Nanobody substitutions against an actinomycete ester cyclase

The target is an ester cyclase from Actinomycetes: MRTFEVRPGHVPYLPGLTLPGAVVTRFLALVQVTGDADAAQRLMSGIVIFHDVTGFLPRTARRTPSDYAGTLRSQLDALGDSRLVVTELLCDGDHVFVRWRRHGRHRGPINGHPPTGLPLTEMGSTTFRVAEGRIVEVWLQDDRAGLAAQLERNRTVAQVAMEQLSPLTAA

The starting nanobody, numbered sequentially along its chain: EVQLVESGGGLVQTGGSLRLSCTASGSISSFLVMGWYRQVPGTQYELVAGIVTEVPKKYEDSVKGRFTISRDNAKNTLYLQMNSLKPEDTGMYYCAGARAFSINLSWGQGTQVTVSS

Structure prediction before any mutation:
Amino acid sequence: MRTFEVRPGHVPYLPGLTLPGAVVTRFLALVQVTGDADAAQRLMSGIVIFHDVTGFLPRTARRTPSDYAGTLRSQLDALGDSRLVVTELLCDGDHVFVRWRRHGRHRGPINGHPPTGLPLTEMGSTTFRVAEGRIVEVWLQDDRAGLAAQLERNRTVAQVAMEQLSPLTAA
Amino acid sequence: EVQLVESGGGLVQTGGSLRLSCTASGSISSFLVMGWYRQVPGTQYELVAGIVTEVPKKYEDSVKGRFTISRDNAKNTLYLQMNSLKPEDTGMYYCAGARAFSINLSWGQGTQVTVSS
């Protein structure tokens, strides 16, 4: 199975998954697109090593399931009508690679940008390491430059649209 | 061609409230930007409030804090909630909208709001 939409709370059946692949598939449906802290606690280790490989310098942080779930809820609040699409899922031993797209509307503040209500598309990949049925390590790479460009273009589009509401003279 | 129709106007006393509605013959989601204008006869049209998608973007200074523009694409309706009305708010209120990159506004026929002392 290559491309599928992740429906909140609905774990898809994907034949040929490893046990780590099944854990990550459940995580996507029960945690990633919901922010469910209880599901996060069941599917993540008490401490998960997160590698943020997208910034200027790679950063590594230790996260708890509840801290991570809180971050997800904030993201889901800001991105209205959110849809997560997995375009590729690959398993090799205890590692699971996911290539994804996330679509939504700019409904809350994102990276210091006030909302525009206009569409946003995020793209990226995440590698998970699974041990003893739980996620223990994550490598995240996303297109932050592309998101920043979309936020700026949407700001301009909204501004130009408002200019169409010019004052009119009385008849 | 999408037609806009306003409703909800009427006579109200100072301090009262009204909610104006604007419905479309087609889908209002085709409009990137919408707004409410008002006019006292013999004067210029004044933009009262403007909205891009579902996000309010502008209010005329005299209505800030009293009026709220909102848009519900599922109900195919643009709203103007008017609170703490004053005699100066009296006028004909018009709904207008434009599609992305369109140079033309589509207008409604207007609805009268009269605020008595």

All structures and outcomes here are computed, with each effect inferred by comparing predicted interfaces rather than measured.

Round 1. If the binder undergoes V33K, its complex with the target is predicted to form far less readily. V33, in CDR1, rests against the target's helical residues A161, M162 and L165, whereas the lysine variant has no reliable pose. In this parent's arrangement, a long, charged side chain may be hard to fit against that nonpolar patch. The starting design remains the parent.

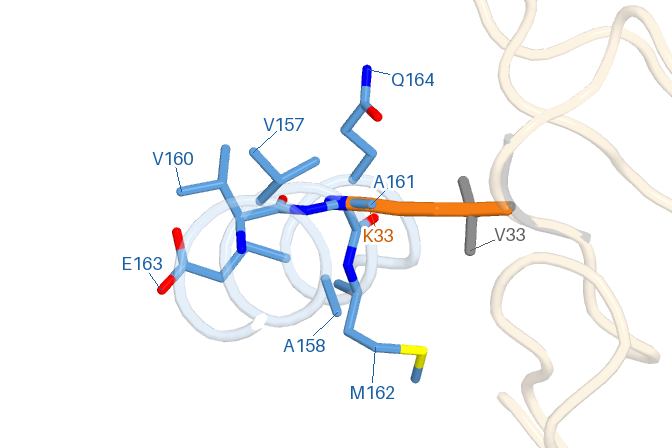
V33K laid onto the parent's pose near target A161 and M162, with the old side chain gray, the new one orange and target residues blue. Each close-up shows one of several predicted models, with close polar atoms joined by dashes; the text goes by what most predictions agree on, which may be fewer bonds.

Round 2. Incorporating V52I is not expected to alter affinity. In CDR2, valine meets target A158 and M162. Isoleucine keeps only A158, and binder K58 also loses touch with M162. The position seems to accept either branched hydrophobic residue, with no benefit from the extra carbon, so valine stays.

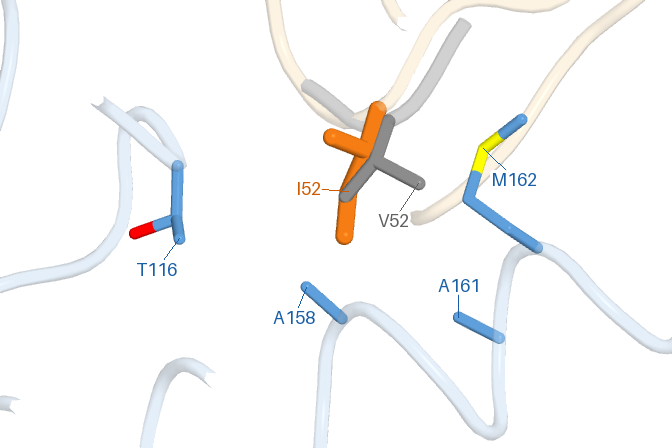
V52I beside target A158, A161 and M162.

Round 3. Variant L105E behaves in the prediction as a severely compromised binder. This CDR3 leucine only grazes target Q164 and L165, and with glutamate the complex cannot be placed with confidence. Such light contact does not explain so large a loss. The charge may be unwelcome near the helix, or leucine may support the shape of CDR3. Leucine is retained.

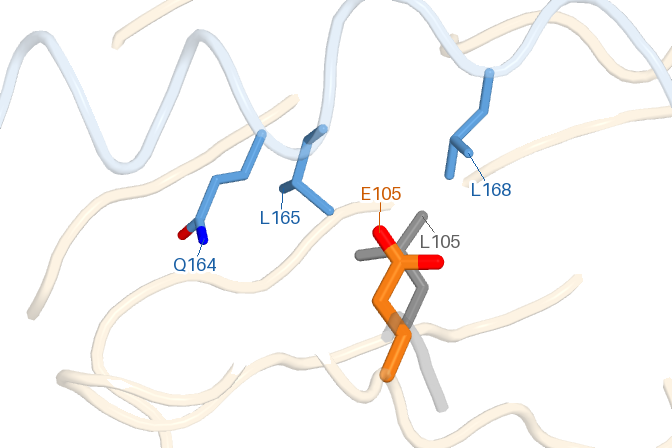
L105E near target Q164, L165 and L168.

Round 4. V55I brings a predicted gain in affinity. The CDR2 valine lies against target P115 and T116, and isoleucine keeps both while reaching G117, where the loop runs into a strand. Glycine has no side chain to cover its backbone, so a slightly longer hydrophobic group can plausibly settle there. Binder E54 also gains a salt bridge with target R105. The V55I variant becomes the parent.

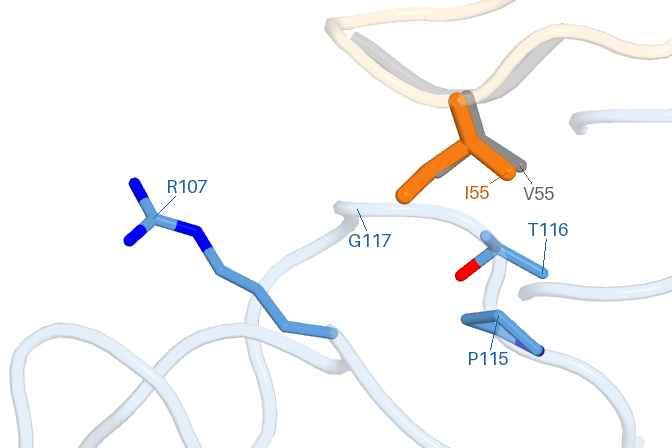
V55I alongside target P115, T116 and G117.

Round 5. T53S makes predicted binding weaker. The CDR2 threonine hydrogen-bonds to the backbone of target T116 and nestles against G117 and L118. Serine bonds to the G117 backbone instead and loses L118. Binder Y45 picks up target A170, but binder Y37 no longer leans on L165, and the E54 salt bridge disappears. Both side chains offer a hydroxyl, which suggests that threonine's methyl group matters, supplying nonpolar contact and orienting the hydrogen bond. Threonine stays.

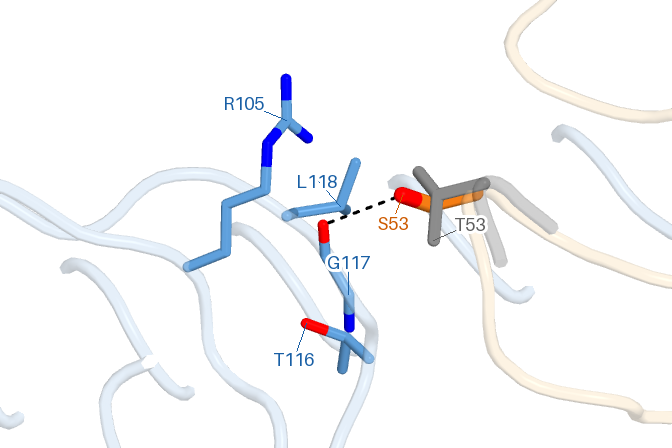
T53S with target T116, G117 and L118.

Round 6. Against the target, the A100E variant is modelled as on par with the parent. The CDR3 alanine has no consistent contact, and glutamate merely brushes target V157. Binder E54 loses its salt bridge to target R105 without an evident penalty, so that pairing is probably a minor part of the interface. The parent is unchanged.

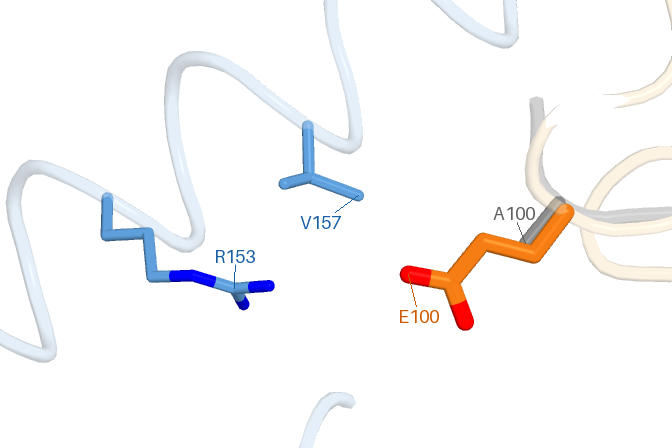
A100E near target R153 and V157.

Round 7. With A98G, the complex is predicted to form as readily as before. Alanine and glycine at this CDR3 position both just touch target Q164, and binder V33 now reaches Q164 as well. The alanine methyl group appears to contribute little, but removing it offers no advantage, and the substitution is not carried forward.

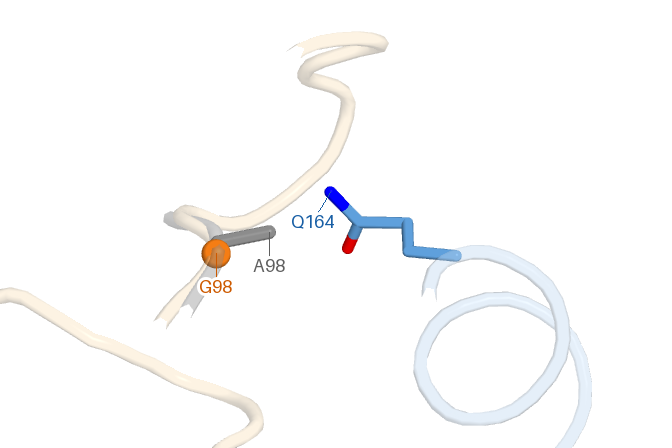
A98G next to target Q164.

Round 8. Incorporating V33D is expected to reduce affinity sharply. Valine's contacts with target A161, M162 and L165 give way to a complex with no dependable pose. Aspartate is short, so its charge would sit close to this nonpolar surface, probably giving up water without finding a partner. The parent keeps valine.

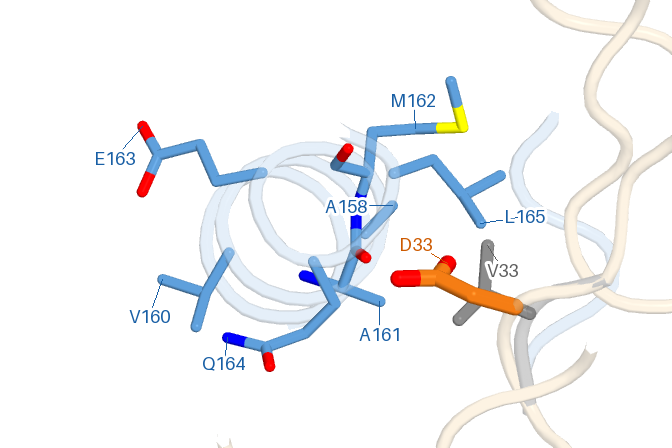
V33D laid onto the parent's pose beside target A161, M162 and L165.

Round 9. Variant P56V is predicted to be an improved binder. Proline makes no lasting contact from this CDR2 position, while valine lies against target T116. The surrounding contacts shift too: binder V52 gains target A161, binder V33 leaves M162, and binder K57 loses both M162 and its hydrogen bond to the P115 backbone. Proline restricts the backbone, so replacing it may let CDR2 reseat while adding nonpolar contact. A design can thus advance even as it gives up a hydrogen bond. The parent now carries V55I+P56V.

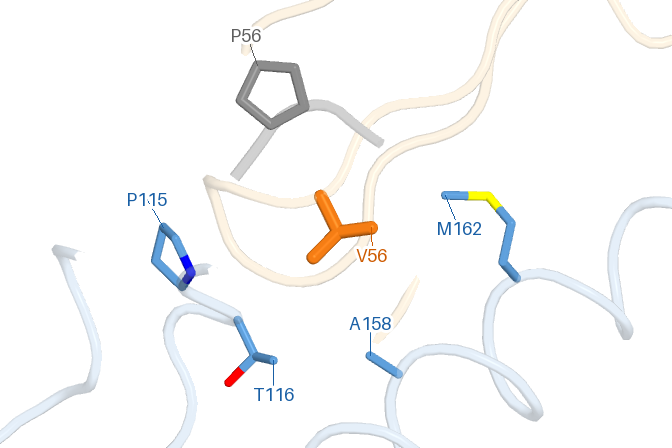
P56V with target P115, T116, A158 and M162.

Round 10. V33K, made in this parent, gives predicted parity in affinity. Lysine preserves valine's contacts with target A161 and L165, and also lies along Q164 and hydrogen-bonds to it. Binder I103 gains contact with Q164, while binder S102 loses its backbone hydrogen bond there. Lysine's carbon chain can apparently stand in for valine while its amine finds a polar partner. The contrast with round 1 may arise because position 33 no longer presses on target M162. A substitution's effect depends on its background, and here the tie leaves valine in place.

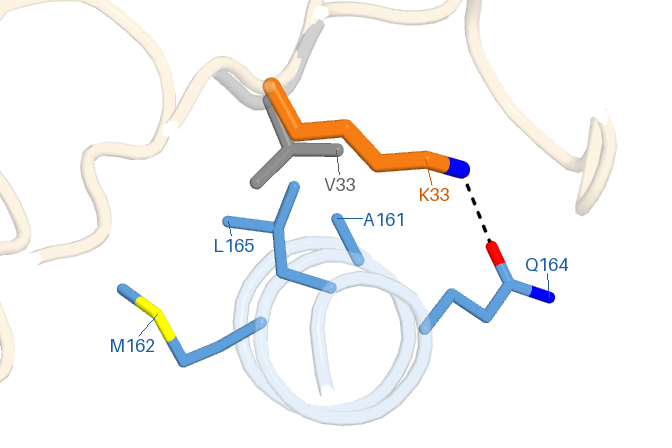
V33K among target A161, M162, Q164 and L165.

Round 11. E54D makes predicted binding no different. In this parent the CDR2 glutamate has no stable partner, and the shorter aspartate forms a salt bridge with target R107. An ion pair exposed to water often gains little over keeping both charges solvated, which may be the case here. Glutamate stays.

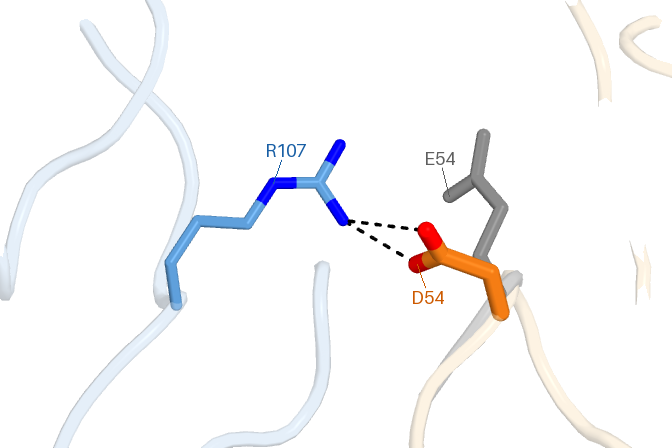
E54D beside target R107.

Round 12. The G35L variant is predicted to perform far worse than the parent against the target. Glycine and leucine at this CDR1 position each make only glancing contact with target L165, but the neighbors suffer. In the binder's framework, Y37 loses its hydrogen bond to the L165 backbone, and both Y37 and L47 come away from that residue. A new contact between binder F101 and target V160 does not compensate. Glycine probably leaves the room that L165 needs to sit against the framework, and it is kept.

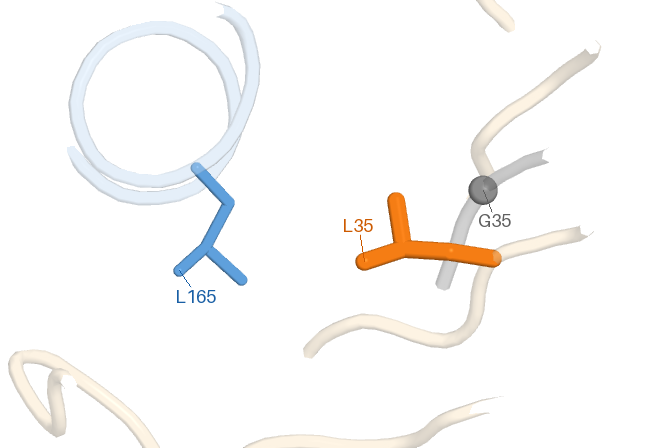
G35L beside target L165.

Round 13. If the binder undergoes I103V, the complex is expected to form about as readily. Both residues skim target Q164 from CDR3, and binder Y45 gains a contact with A171 at the target's C-terminus. Trimming one carbon from so loosely engaged a side chain seems to matter little. The parent stands.

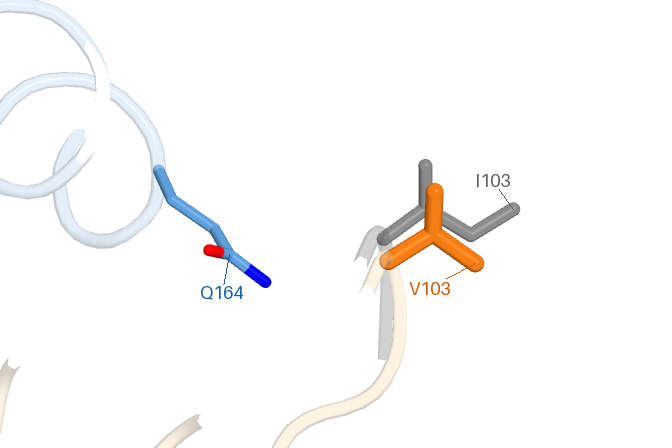
I103V near target Q164.

Round 14. Incorporating S102Q leaves predicted affinity unaltered. This CDR3 position hydrogen-bonds to target Q164 through its own backbone, so glutamine keeps the bond that serine makes. Binder I103 adds a backbone hydrogen bond to Q164, and binder L105 settles against Q164 and L165. These extra contacts bring no clear advantage, and serine stays.

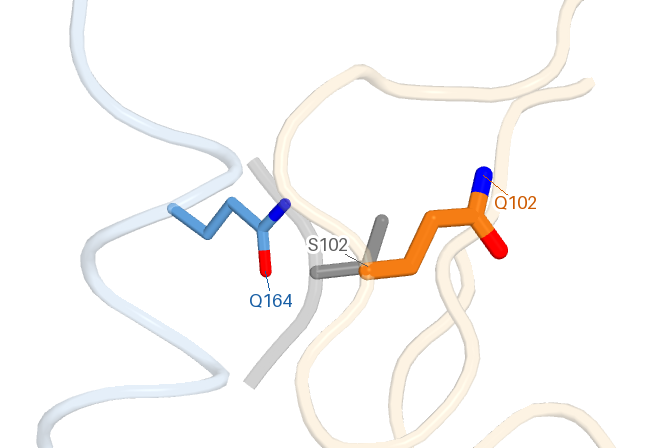
S102Q at target Q164.

Round 15. Variant S102N is modelled as a binder equivalent to the parent. Asparagine also preserves the backbone hydrogen bond to target Q164. Taken with round 14, this suggests that the main chain does the work at position 102 and that these polar side chains are interchangeable. Serine is again retained.

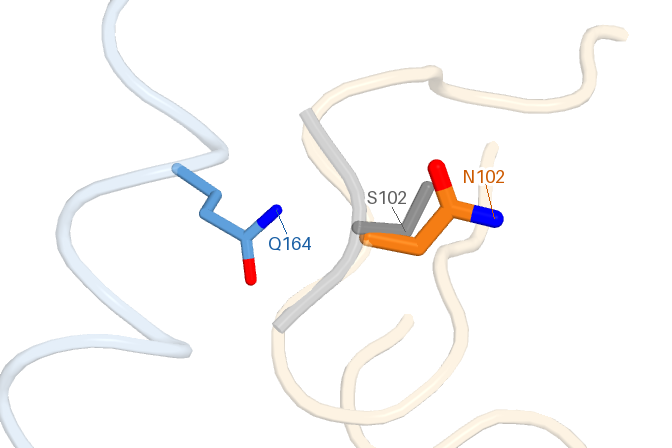
S102N at target Q164.

Round 16. R99I yields predicted parity in affinity. Arginine and isoleucine at this CDR3 position are both only marginally in touch with target Q164. That a positive charge can be traded for a hydrophobic group suggests the side chain lies largely outside the interface. The parent keeps arginine.

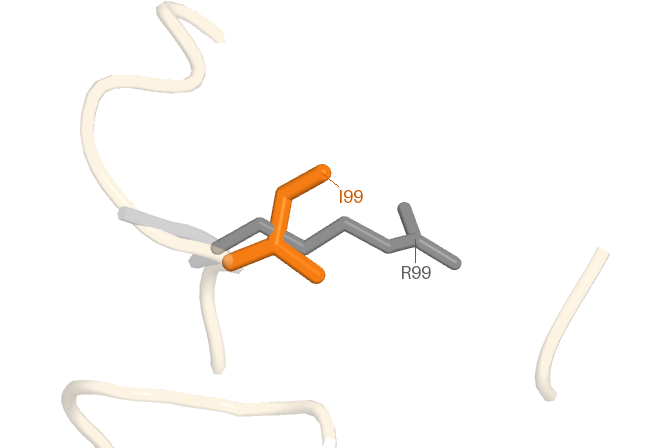
R99I, with no target residue close enough to be drawn.

Round 17. V33G makes predicted binding neither stronger nor weaker. Valine sits against target A161 and L165, while glycine retains only a faint touch on L165. Binder Y37 also loses its nonpolar contact with L165, and binder A98 moves against Q164. The contacts do not explain why these losses cost so little, although the altered CDR2 may now carry more of the interface. Valine is kept, though this parent does not seem to depend on it.

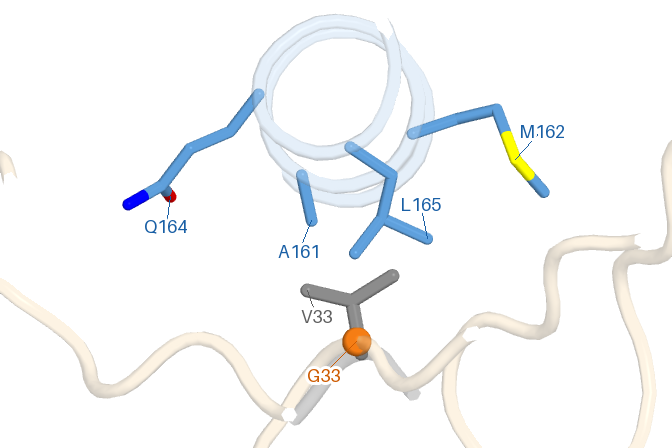
V33G with target A161, M162, Q164 and L165.

The best design overall is V55I+P56V. It is predicted to bind far better than the starting nanobody, with moderate confidence in the modelled interface.

Its sequence is: EVQLVESGGGLVQTGGSLRLSCTASGSISSFLVMGWYRQVPGTQYELVAGIVTEIVKKYEDSVKGRFTISRDNAKNTLYLQMNSLKPEDTGMYYCAGARAFSINLSWGQGTQVTVSS

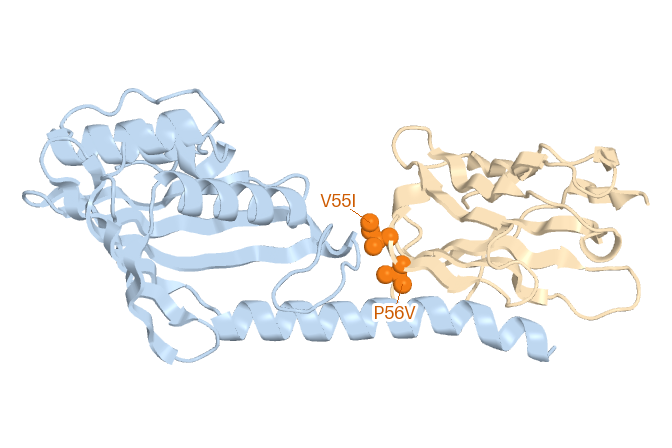
The whole final complex, with the target pale blue, the binder pale orange and the substituted side chains I55 and V56 as orange spheres.

The predictions favor a binder that holds both the target's P115 to L118 segment and its helical face from A158 to L165. On the first, CDR2 does best with threonine at 53, offering a hydroxyl and a methyl group, and with branched hydrophobic residues at 55 and 56, specifically isoleucine and valine. On the helix, binder L32, V33 and V52 cover A161, with V52 also reaching A158 and joining K58 at M162. Binder Y37 and L47 cradle target L165, with glycine at 35 apparently leaving it room, and the backbone of binder position 102 bonds to Q164.

The predictions argue against bulk at binder position 35, serine at 53 and glutamate at 105. Valine is the safest choice at 33, where aspartate is costly in the one parent tested and lysine is tolerated only after the CDR2 substitutions. The changes tried at 52, 54, 98, 99, 100, 102 and 103 have little predicted effect, even when they add a salt bridge or hydrogen bond. The modelled gains come from closer nonpolar contact with the target around T116.